Changes to a minibinder against nucleoside diphosphate kinase

The surface of nucleoside diphosphate kinase covered by this binder was made largely of loops and helices. It included a patch of aromatic and aliphatic side chains and, beside it, a polar region rich in positive charge. The binder was a miniprotein of 90 residues. All structures were modelled, and the effect of each change on binding was computed rather than measured.

Target sequence: MAANKERTFIMVKPDGVQRGLVGKIIERFEQKGFKLVALKFTWASKELLEKHYADLSARPFFPGLVNYMNSGPVVPMVWEGLNVVKTGRQMLGATNPADSLPGTIRGDFCIQVGRNIIHGSDAVESAEKEIALWFNEKELVTWTPAAKDWIYE

Starting binder: MVIVKLVKEDKKKLTYTVQIPDFNGNVNFIVAEVNKKTGEAVITDFEDDDIKDIEEFKRVIIRFRFEGVIYTMSTNEAVKKILKRVVESQ

In silico complex, binder last:
Amino acid sequence: MAANKERTFIMVKPDGVQRGLVGKIIERFEQKGFKLVALKFTWASKELLEKHYADLSARPFFPGLVNYMNSGPVVPMVWEGLNVVKTGRQMLGATNPADSLPGTIRGDFCIQVGRNIIHGSDAVESAEKEIALWFNEKELVTWTPAAKDWIYE
Amino acid sequence: MVIVKLVKEDKKKLTYTVQIPDFNGNVNFIVAEVNKKTGEAVITDFEDDDIKDIEEFKRVIIRFRFEGVIYTMSTNEAVKKILKRVVESQ
Repeated sequence: MAANKERTFIMVKPDGVQRGLVGKIIERFEQKGFKLVALKFTWASKELLEKHYADLSARPFFPGLVNYMNSGPVVPMVWEGLNVVKTGRQMLGATNPADSLPGTIRGDFCIQVGRNIIHGSDAVESAEKEIALWFNEKELVTWTPAAKDWIYE
Repeated sequence: MVIVKLVKEDKKKLTYTVQIPDFNGNVNFIVAEVNKKTGEAVITDFEDDDIKDIEEFKRVIIRFRFEGVIYTMSTNEAVKKILKRVVESQ
């Protein structure tokens, strides 16, 4: 379908917030033409985090992971657009410092976006579950972006 | 800071969680086993959104602080160094 309403869940983790990556992530998604549907700045409860990571609940690191994600505020976001799940993960991977070549602008900024500090949904099905867990339907905004050519006139 | 917790012990081995904050802003969540007879530590599990293969994870180079000293080494070597110190302090 030419007008894809696919949505993904993106979350800046506590260390990503501390490193000031929130604005950079928003800018990247907007520059790709994706529509922001929801965003909040929140200190997630342990109960919410235990649901988010429920598939890992039997793993020995689970309590430490929940404690870490509870250690400061996070920024969950919902973005909409064509292939946004796959593109969203590619965008996050492209900023991974371990994958950047030395001497590139990304290589010089590799410390800004570290491994495992920004979450992006790995599939449409997981995105739907994550969105429903972190946002009420009322928090998902219905709106229409203005035409690009018009806004530059 | 590095956090180590003994989470299981059986006749032959000790199982620890090892949590290593690194200077790239990541926290490395690791499970490792120490053989009681040899003292050898082996990573058996980890959590990472980007890396899914344990052998690839073992080769990741991290920069971290442990007991006031800054180290740069693979996650595999970091866990061995940390757990050697922890076991020796028992």

Initially, binder F29 lay against target F61, G64, L65 and Y68, while binder D22 and D48 paired with target R115, binder D45 with target R59, and binder D49 with target K13. Each variant was built from and compared with the best design so far, called the reference. Its changes were kept only if it improved on that reference.

Owing to D50N and I62D, the complex was predicted to weaken greatly. Binder D50, in a loop, and I62, on strand 5, had only grazed target R115. The variant could not be placed reliably on the target, a loss those faint contacts did not explain.

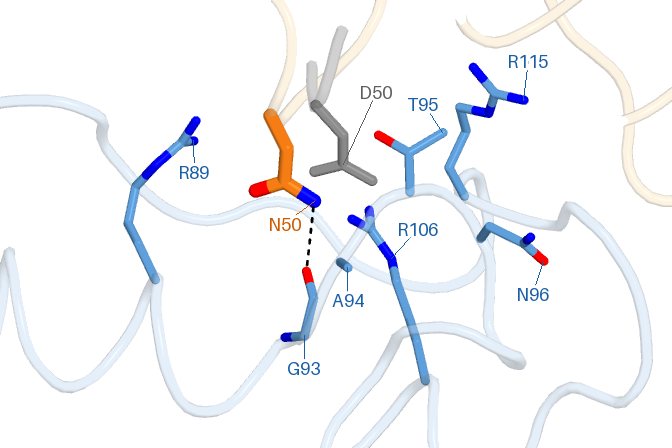
D50N near target R89, T95, R106 and R115, with the old side chain gray, the new one orange and target residues blue. Each close-up shows one of several predicted models, with close polar atoms joined by dashes; a bond that most other predictions lack is treated as absent in the text.

The affinity of the F46H and E47K variant was estimated to be far below that of the reference. Binder F46, on strand 4, had brushed target R59 and F61, and binder E47, in the following loop, had rested against that same F61. No dependable binding arrangement emerged. A lysine may have been unwelcome near so positive a surface, though its effect was not isolated.

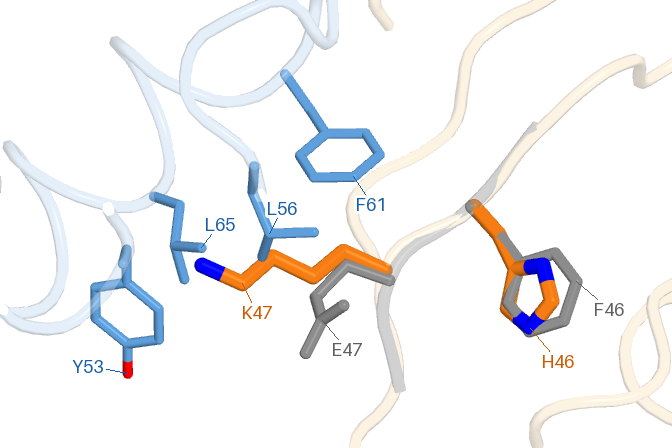
E47K and F46H laid onto the earlier design's pose, with target Y53, L56, F61 and L65.

Here P21H and D49E raised predicted binding. In the binder's loop, D49 had formed a salt bridge with target K13 and a backbone hydrogen bond to target N116. E49 kept both and added a salt bridge to target R89 and hydrogen bonds to target R89 and H119, plausibly because glutamate reaches one carbon farther. Binder H21, on strand 2, lightly touched target Y68, where proline had made no lasting contact. Although binder K52 now sat near the like charge of target R89, this variant became the reference.

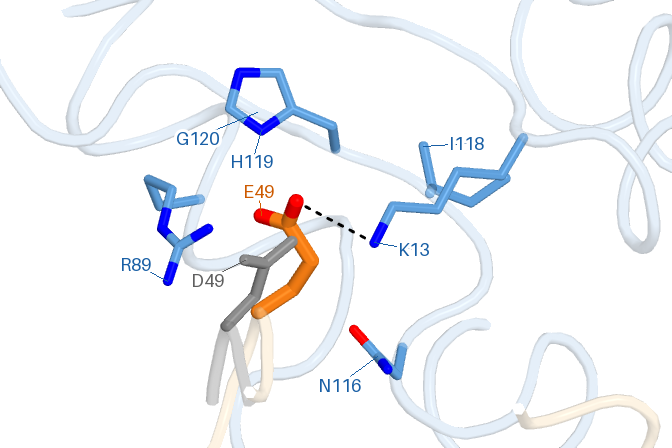
D49E among target K13, R89, N116 and H119.

Following V31M, F46L, E56D and F57L, the modelled complex showed severely impaired binding. Binder V31, on strand 3, had nestled against target P60 and F61. Binder F46 and F57 had made only marginal contact, and E56, beside F57 in helix 1, nothing steady. Methionine may have crowded the interface, but with four changes and no trustworthy pose, the cause stayed open.

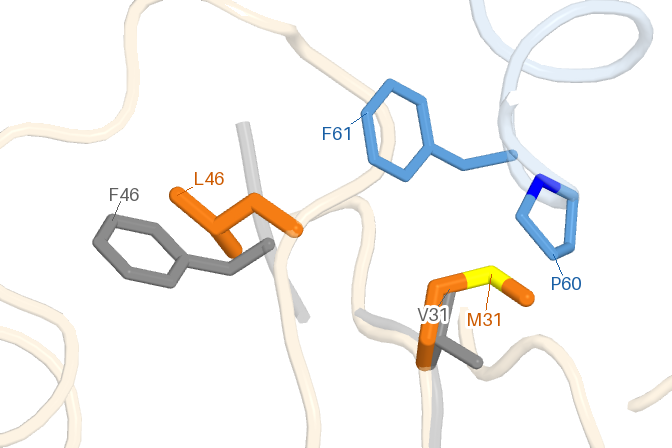
V31M and F46L laid onto the earlier design's pose, beside target P60 and F61.

In terms of predicted binding, E47Y and T75I made the binder superior to the reference. Binder E47 had lain against target L56 and F61, and tyrosine extended this to target Y53 and L65. An aromatic ring probably suited that oily patch better than a carboxylate, which is costly to withdraw from water. Binder I75, in helix 2, gained only a glancing contact with target R115. Elsewhere, binder F29 lost its packing with target F61, and binder K52 was no longer close to target R89. Both changes were carried forward.

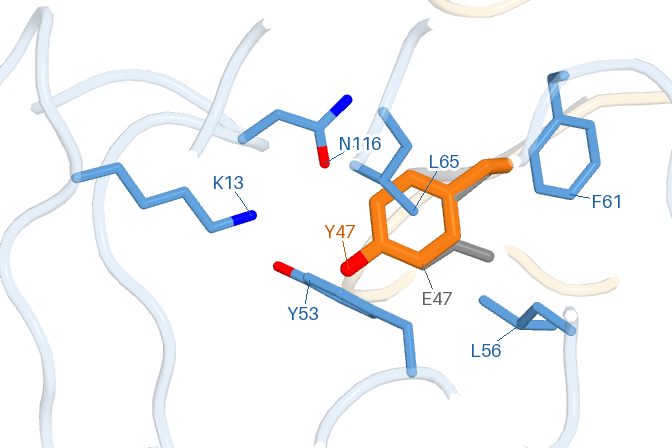
E47Y with target Y53, L56, F61 and L65.

When I3L and V7L were introduced, the complex was predicted to be weaker. Neither position on binder strand 1 had held a steady contact. L3 still had none, while L7 now leaned on target P60, so the contacts did not account for the decline.

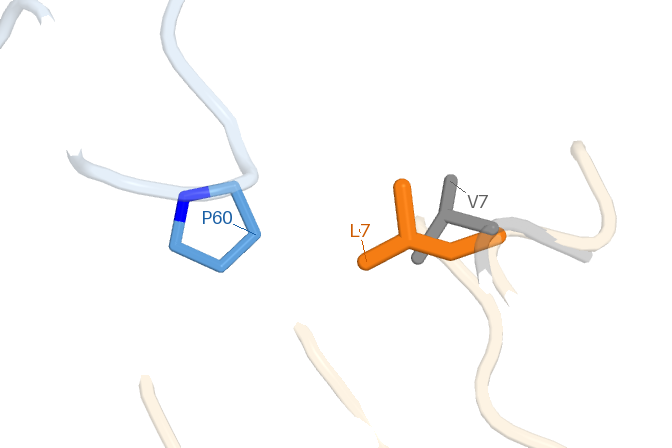
V7L beside target P60.

Owing to D45A, D48E, E49D and V60S, the modelled complex weakened sharply. Binder A45 lost the salt bridge to target R59, and the shorter binder D49 no longer reached target R89 or N116. Binder E48 kept its pairing with target R115, while binder S60 lost a slight contact there. The two missing salt bridges probably outweighed a new one between binder D50 and target R106.

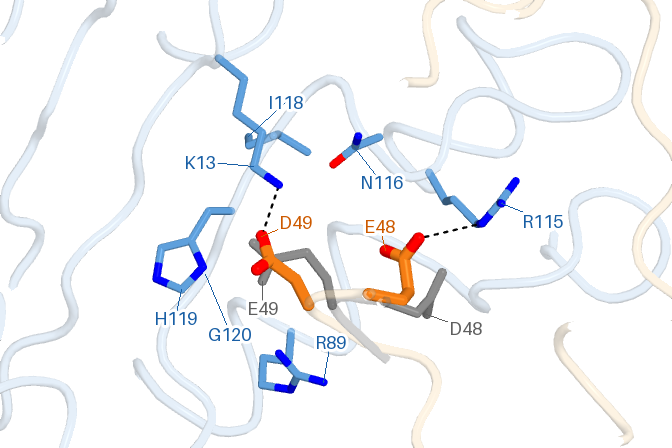
E49D and D48E with target K13, R89, R115, N116 and H119.

The N26D and D45F variant had a lower estimated affinity than the reference. On binder strand 3, D26 added a salt bridge to target R115 and a hydrogen bond to the backbone of target N116. Binder F45 lay against target R59 and F61 but could not pair with the arginine's charge as aspartate had, which may have cost more than was gained.

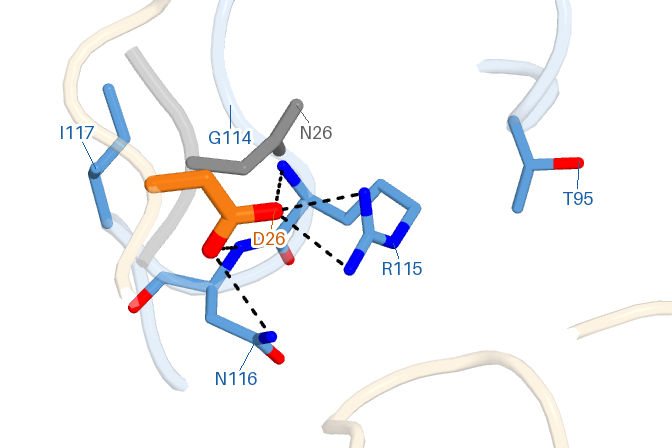
N26D beside target G114, R115 and N116.

Here V27M and D45F greatly lowered predicted binding. Binder V27, on strand 3, had sat against target Y68 and made a backbone hydrogen bond to target N116. The variant had no reliable placement. Perhaps the longer methionine disturbed that strand, compounding the loss of the acid facing target R59.

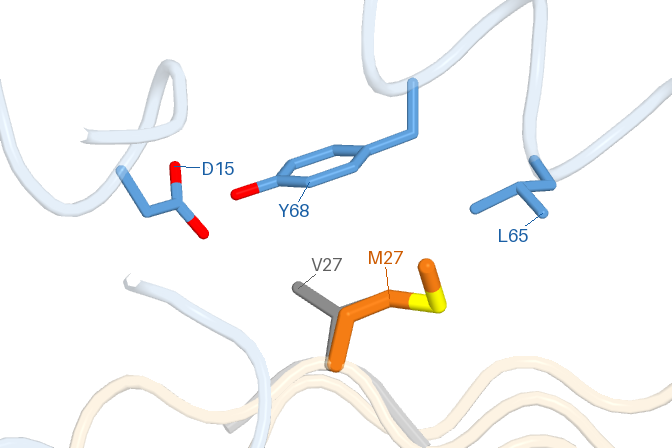
V27M laid onto the earlier design's pose, with target D15, L65 and Y68.

Following N28E and F46Y, the complex showed essentially unchanged computed binding. Binder position 28, on strand 3, traded a hydrogen bond to target R115 for a salt bridge, and binder Y46 skimmed target R59 and F61 as phenylalanine had. Another charge pair brought no evident benefit, and the reference stood.

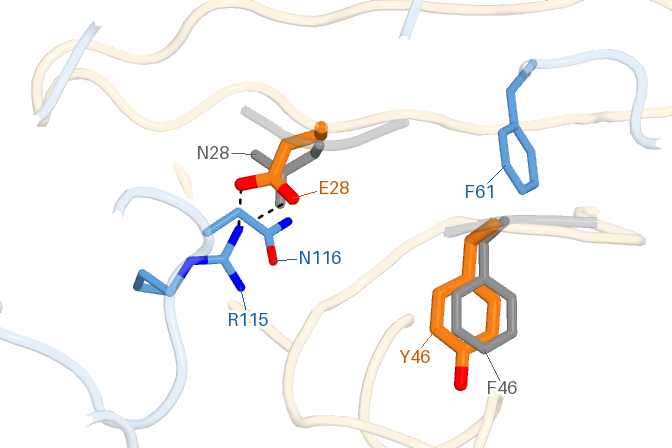
N28E and F46Y with target F61, R115 and N116.

Together, T17F, N28Y, F46Y and E49D left the binder inferior to the reference in predicted binding. On binder strand 2, F17 met target F61 and G64, whereas threonine had met target P60. Binder Y28 lost the hydrogen bond to target R115, and binder Y46 stayed peripheral. Binder D49 retained only its salt bridge to target K13, a likely contributor to the decline.

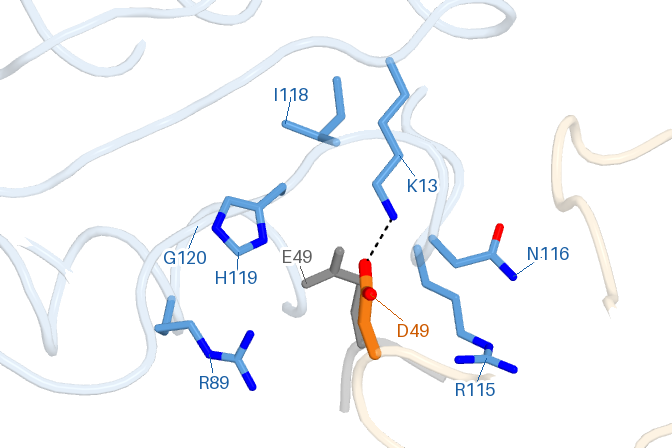
E49D with target K13, R89, N116 and H119.

When D48A and E49D were introduced, the modelled complex was weaker. Binder A48 gave up the salt bridge to target R115, and binder D49 again held only target K13. The loop had apparently lost part of its grip on the basic region.

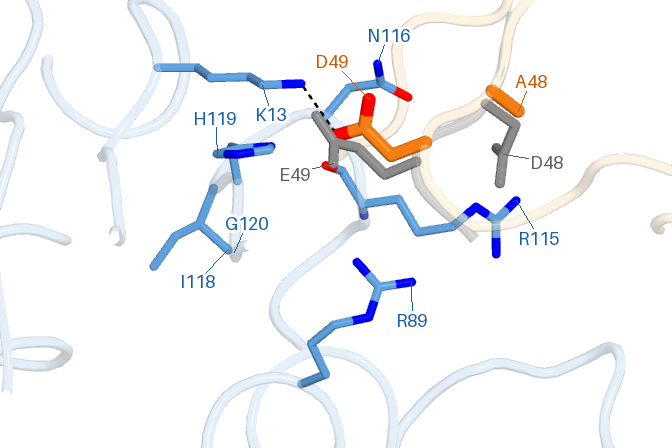
E49D and D48A near target K13, R89, R115 and H119.

With H21R and F46Y, the complex was expected to hold about as well as before. Binder position 21 exchanged packing against target Y68 for a salt bridge to target D15, possibly an even trade, while binder Y46 remained at the margin. Neither change was kept.

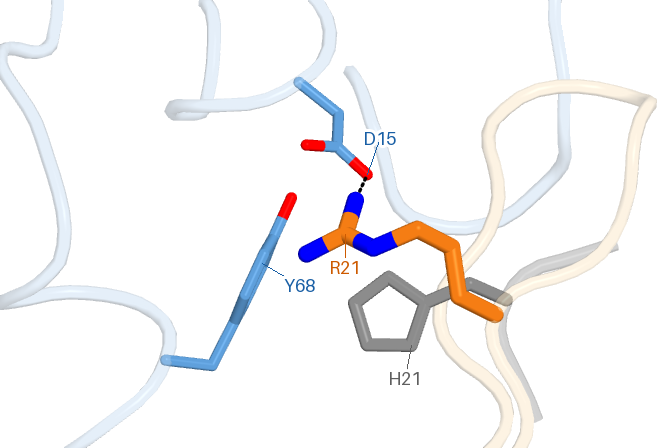
H21R with target D15 and Y68.

The Q19L and N26D variant's affinity was estimated to be close to that of the reference. Binder D26 again gained bonds to target R115 and N116. On binder strand 2, Q19 had brushed target G64 and Y68, and leucine brushed only the glycine. The cost of stripping water from the new acid may have offset its added bonds.

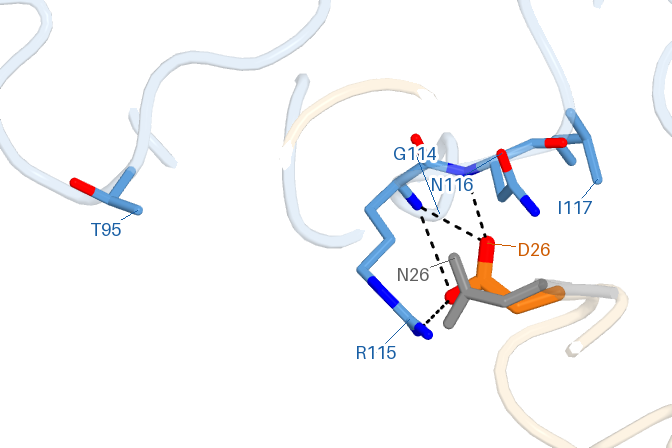
N26D with target G114, R115, N116 and I117.

Here V2I, I3L, N28L and E77D raised computed binding. Binder positions 2 and 3, on strand 1, and 77, in helix 2, had no steady target contact before or after. Binder L28 surrendered the hydrogen bond to target R115 and just reached target N116. Nearby, binder H21 and V27 gained contacts with target D15, and the backbone hydrogen bond to target R19 passed from binder N24 to G25. The strands may have settled more favorably, but no single change could be credited. All four entered the reference.

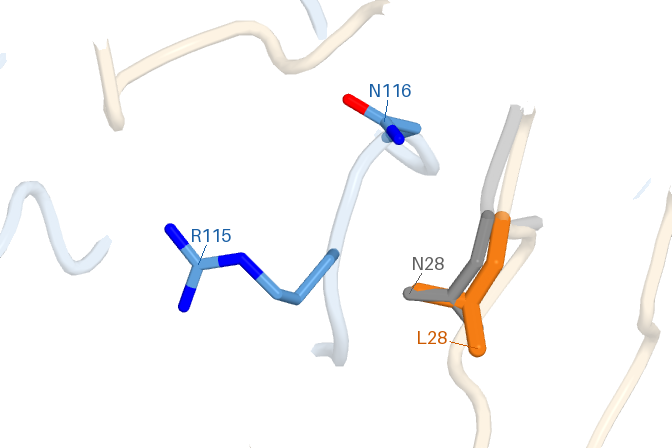
N28L beside target R115 and N116.

Following F46Y and R85K, the complex showed much the same predicted binding. Binder position 46 still only skimmed target R59 and F61, and binder position 85, in helix 2, made no lasting contact with either side chain.

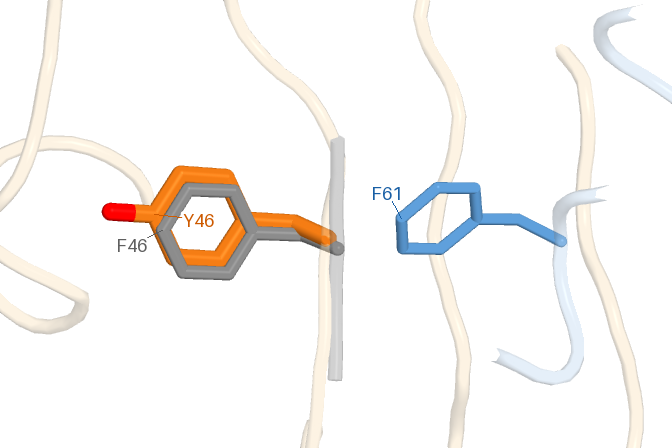
F46Y beside target F61.

In terms of expected binding, N26T and F29H made the binder far inferior to the reference. Binder T26 touched target G114 but lost asparagine's hydrogen bond to the backbone of target R115. Binder H29 still met target L65 and Y68, though with a more polar ring. Backbone hydrogen bonds from binder G25 to target R19 and from binder V27 to target R115 also disappeared, suggesting that strand 3 had loosened.

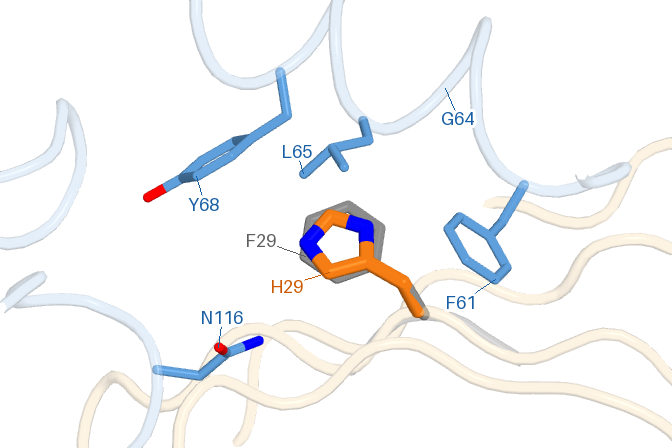
F29H with target F61, G64, L65 and Y68.

The best design overall therefore carried V2I, I3L, P21H, N28L, E47Y, D49E, T75I and E77D. It was predicted to bind far better than the starting binder, with a confidently modelled interface.

Final binder: MILVKLVKEDKKKLTYTVQIHDFNGNVLFIVAEVNKKTGEAVITDFYDEDIKDIEEFKRVIIRFRFEGVIYTMSINDAVKKILKRVVESQ

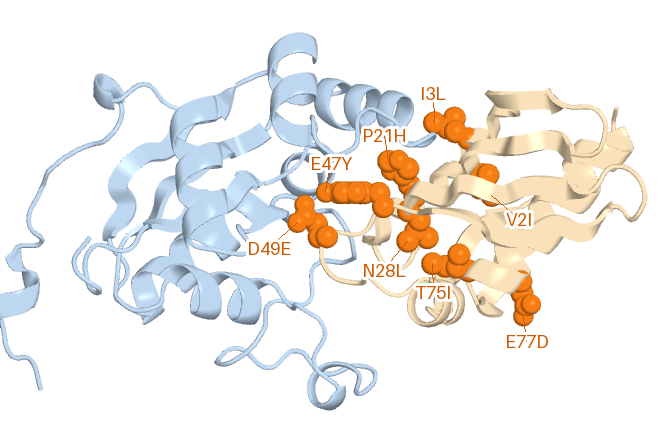
The whole final complex, with the target pale blue, the binder pale orange and side chains that differ from the start as orange spheres.

Against the target's hydrophobic patch, the predictions favored aromatic and aliphatic side chains: binder Y47 against target Y53, L56, F61 and L65, supported by binder V27, F29 and V31 on strand 3. That strand was also fastened by hydrogen bonds from binder G25, N26 and V27 to target R19, R115 and N116, while binder H21 engaged target D15 and Y68.

Against the target's positive charges, the predictions favored well-placed acids: binder D45 for target R59, binder D48 for target R115, binder D50 for target R89, and a glutamate at binder position 49, long enough to engage target K13, R89 and H119 together. Further acids at binder positions 26 or 28 offered no clear gain, and tyrosine at 46 appeared tolerated. Because changes always came in groups, the cautions remained inferences. The predictions argued against removing the binder's interface acids, shortening E49, placing lysine at 47 or methionine at 27 or 31, and replacing N26 and F29 with threonine and histidine.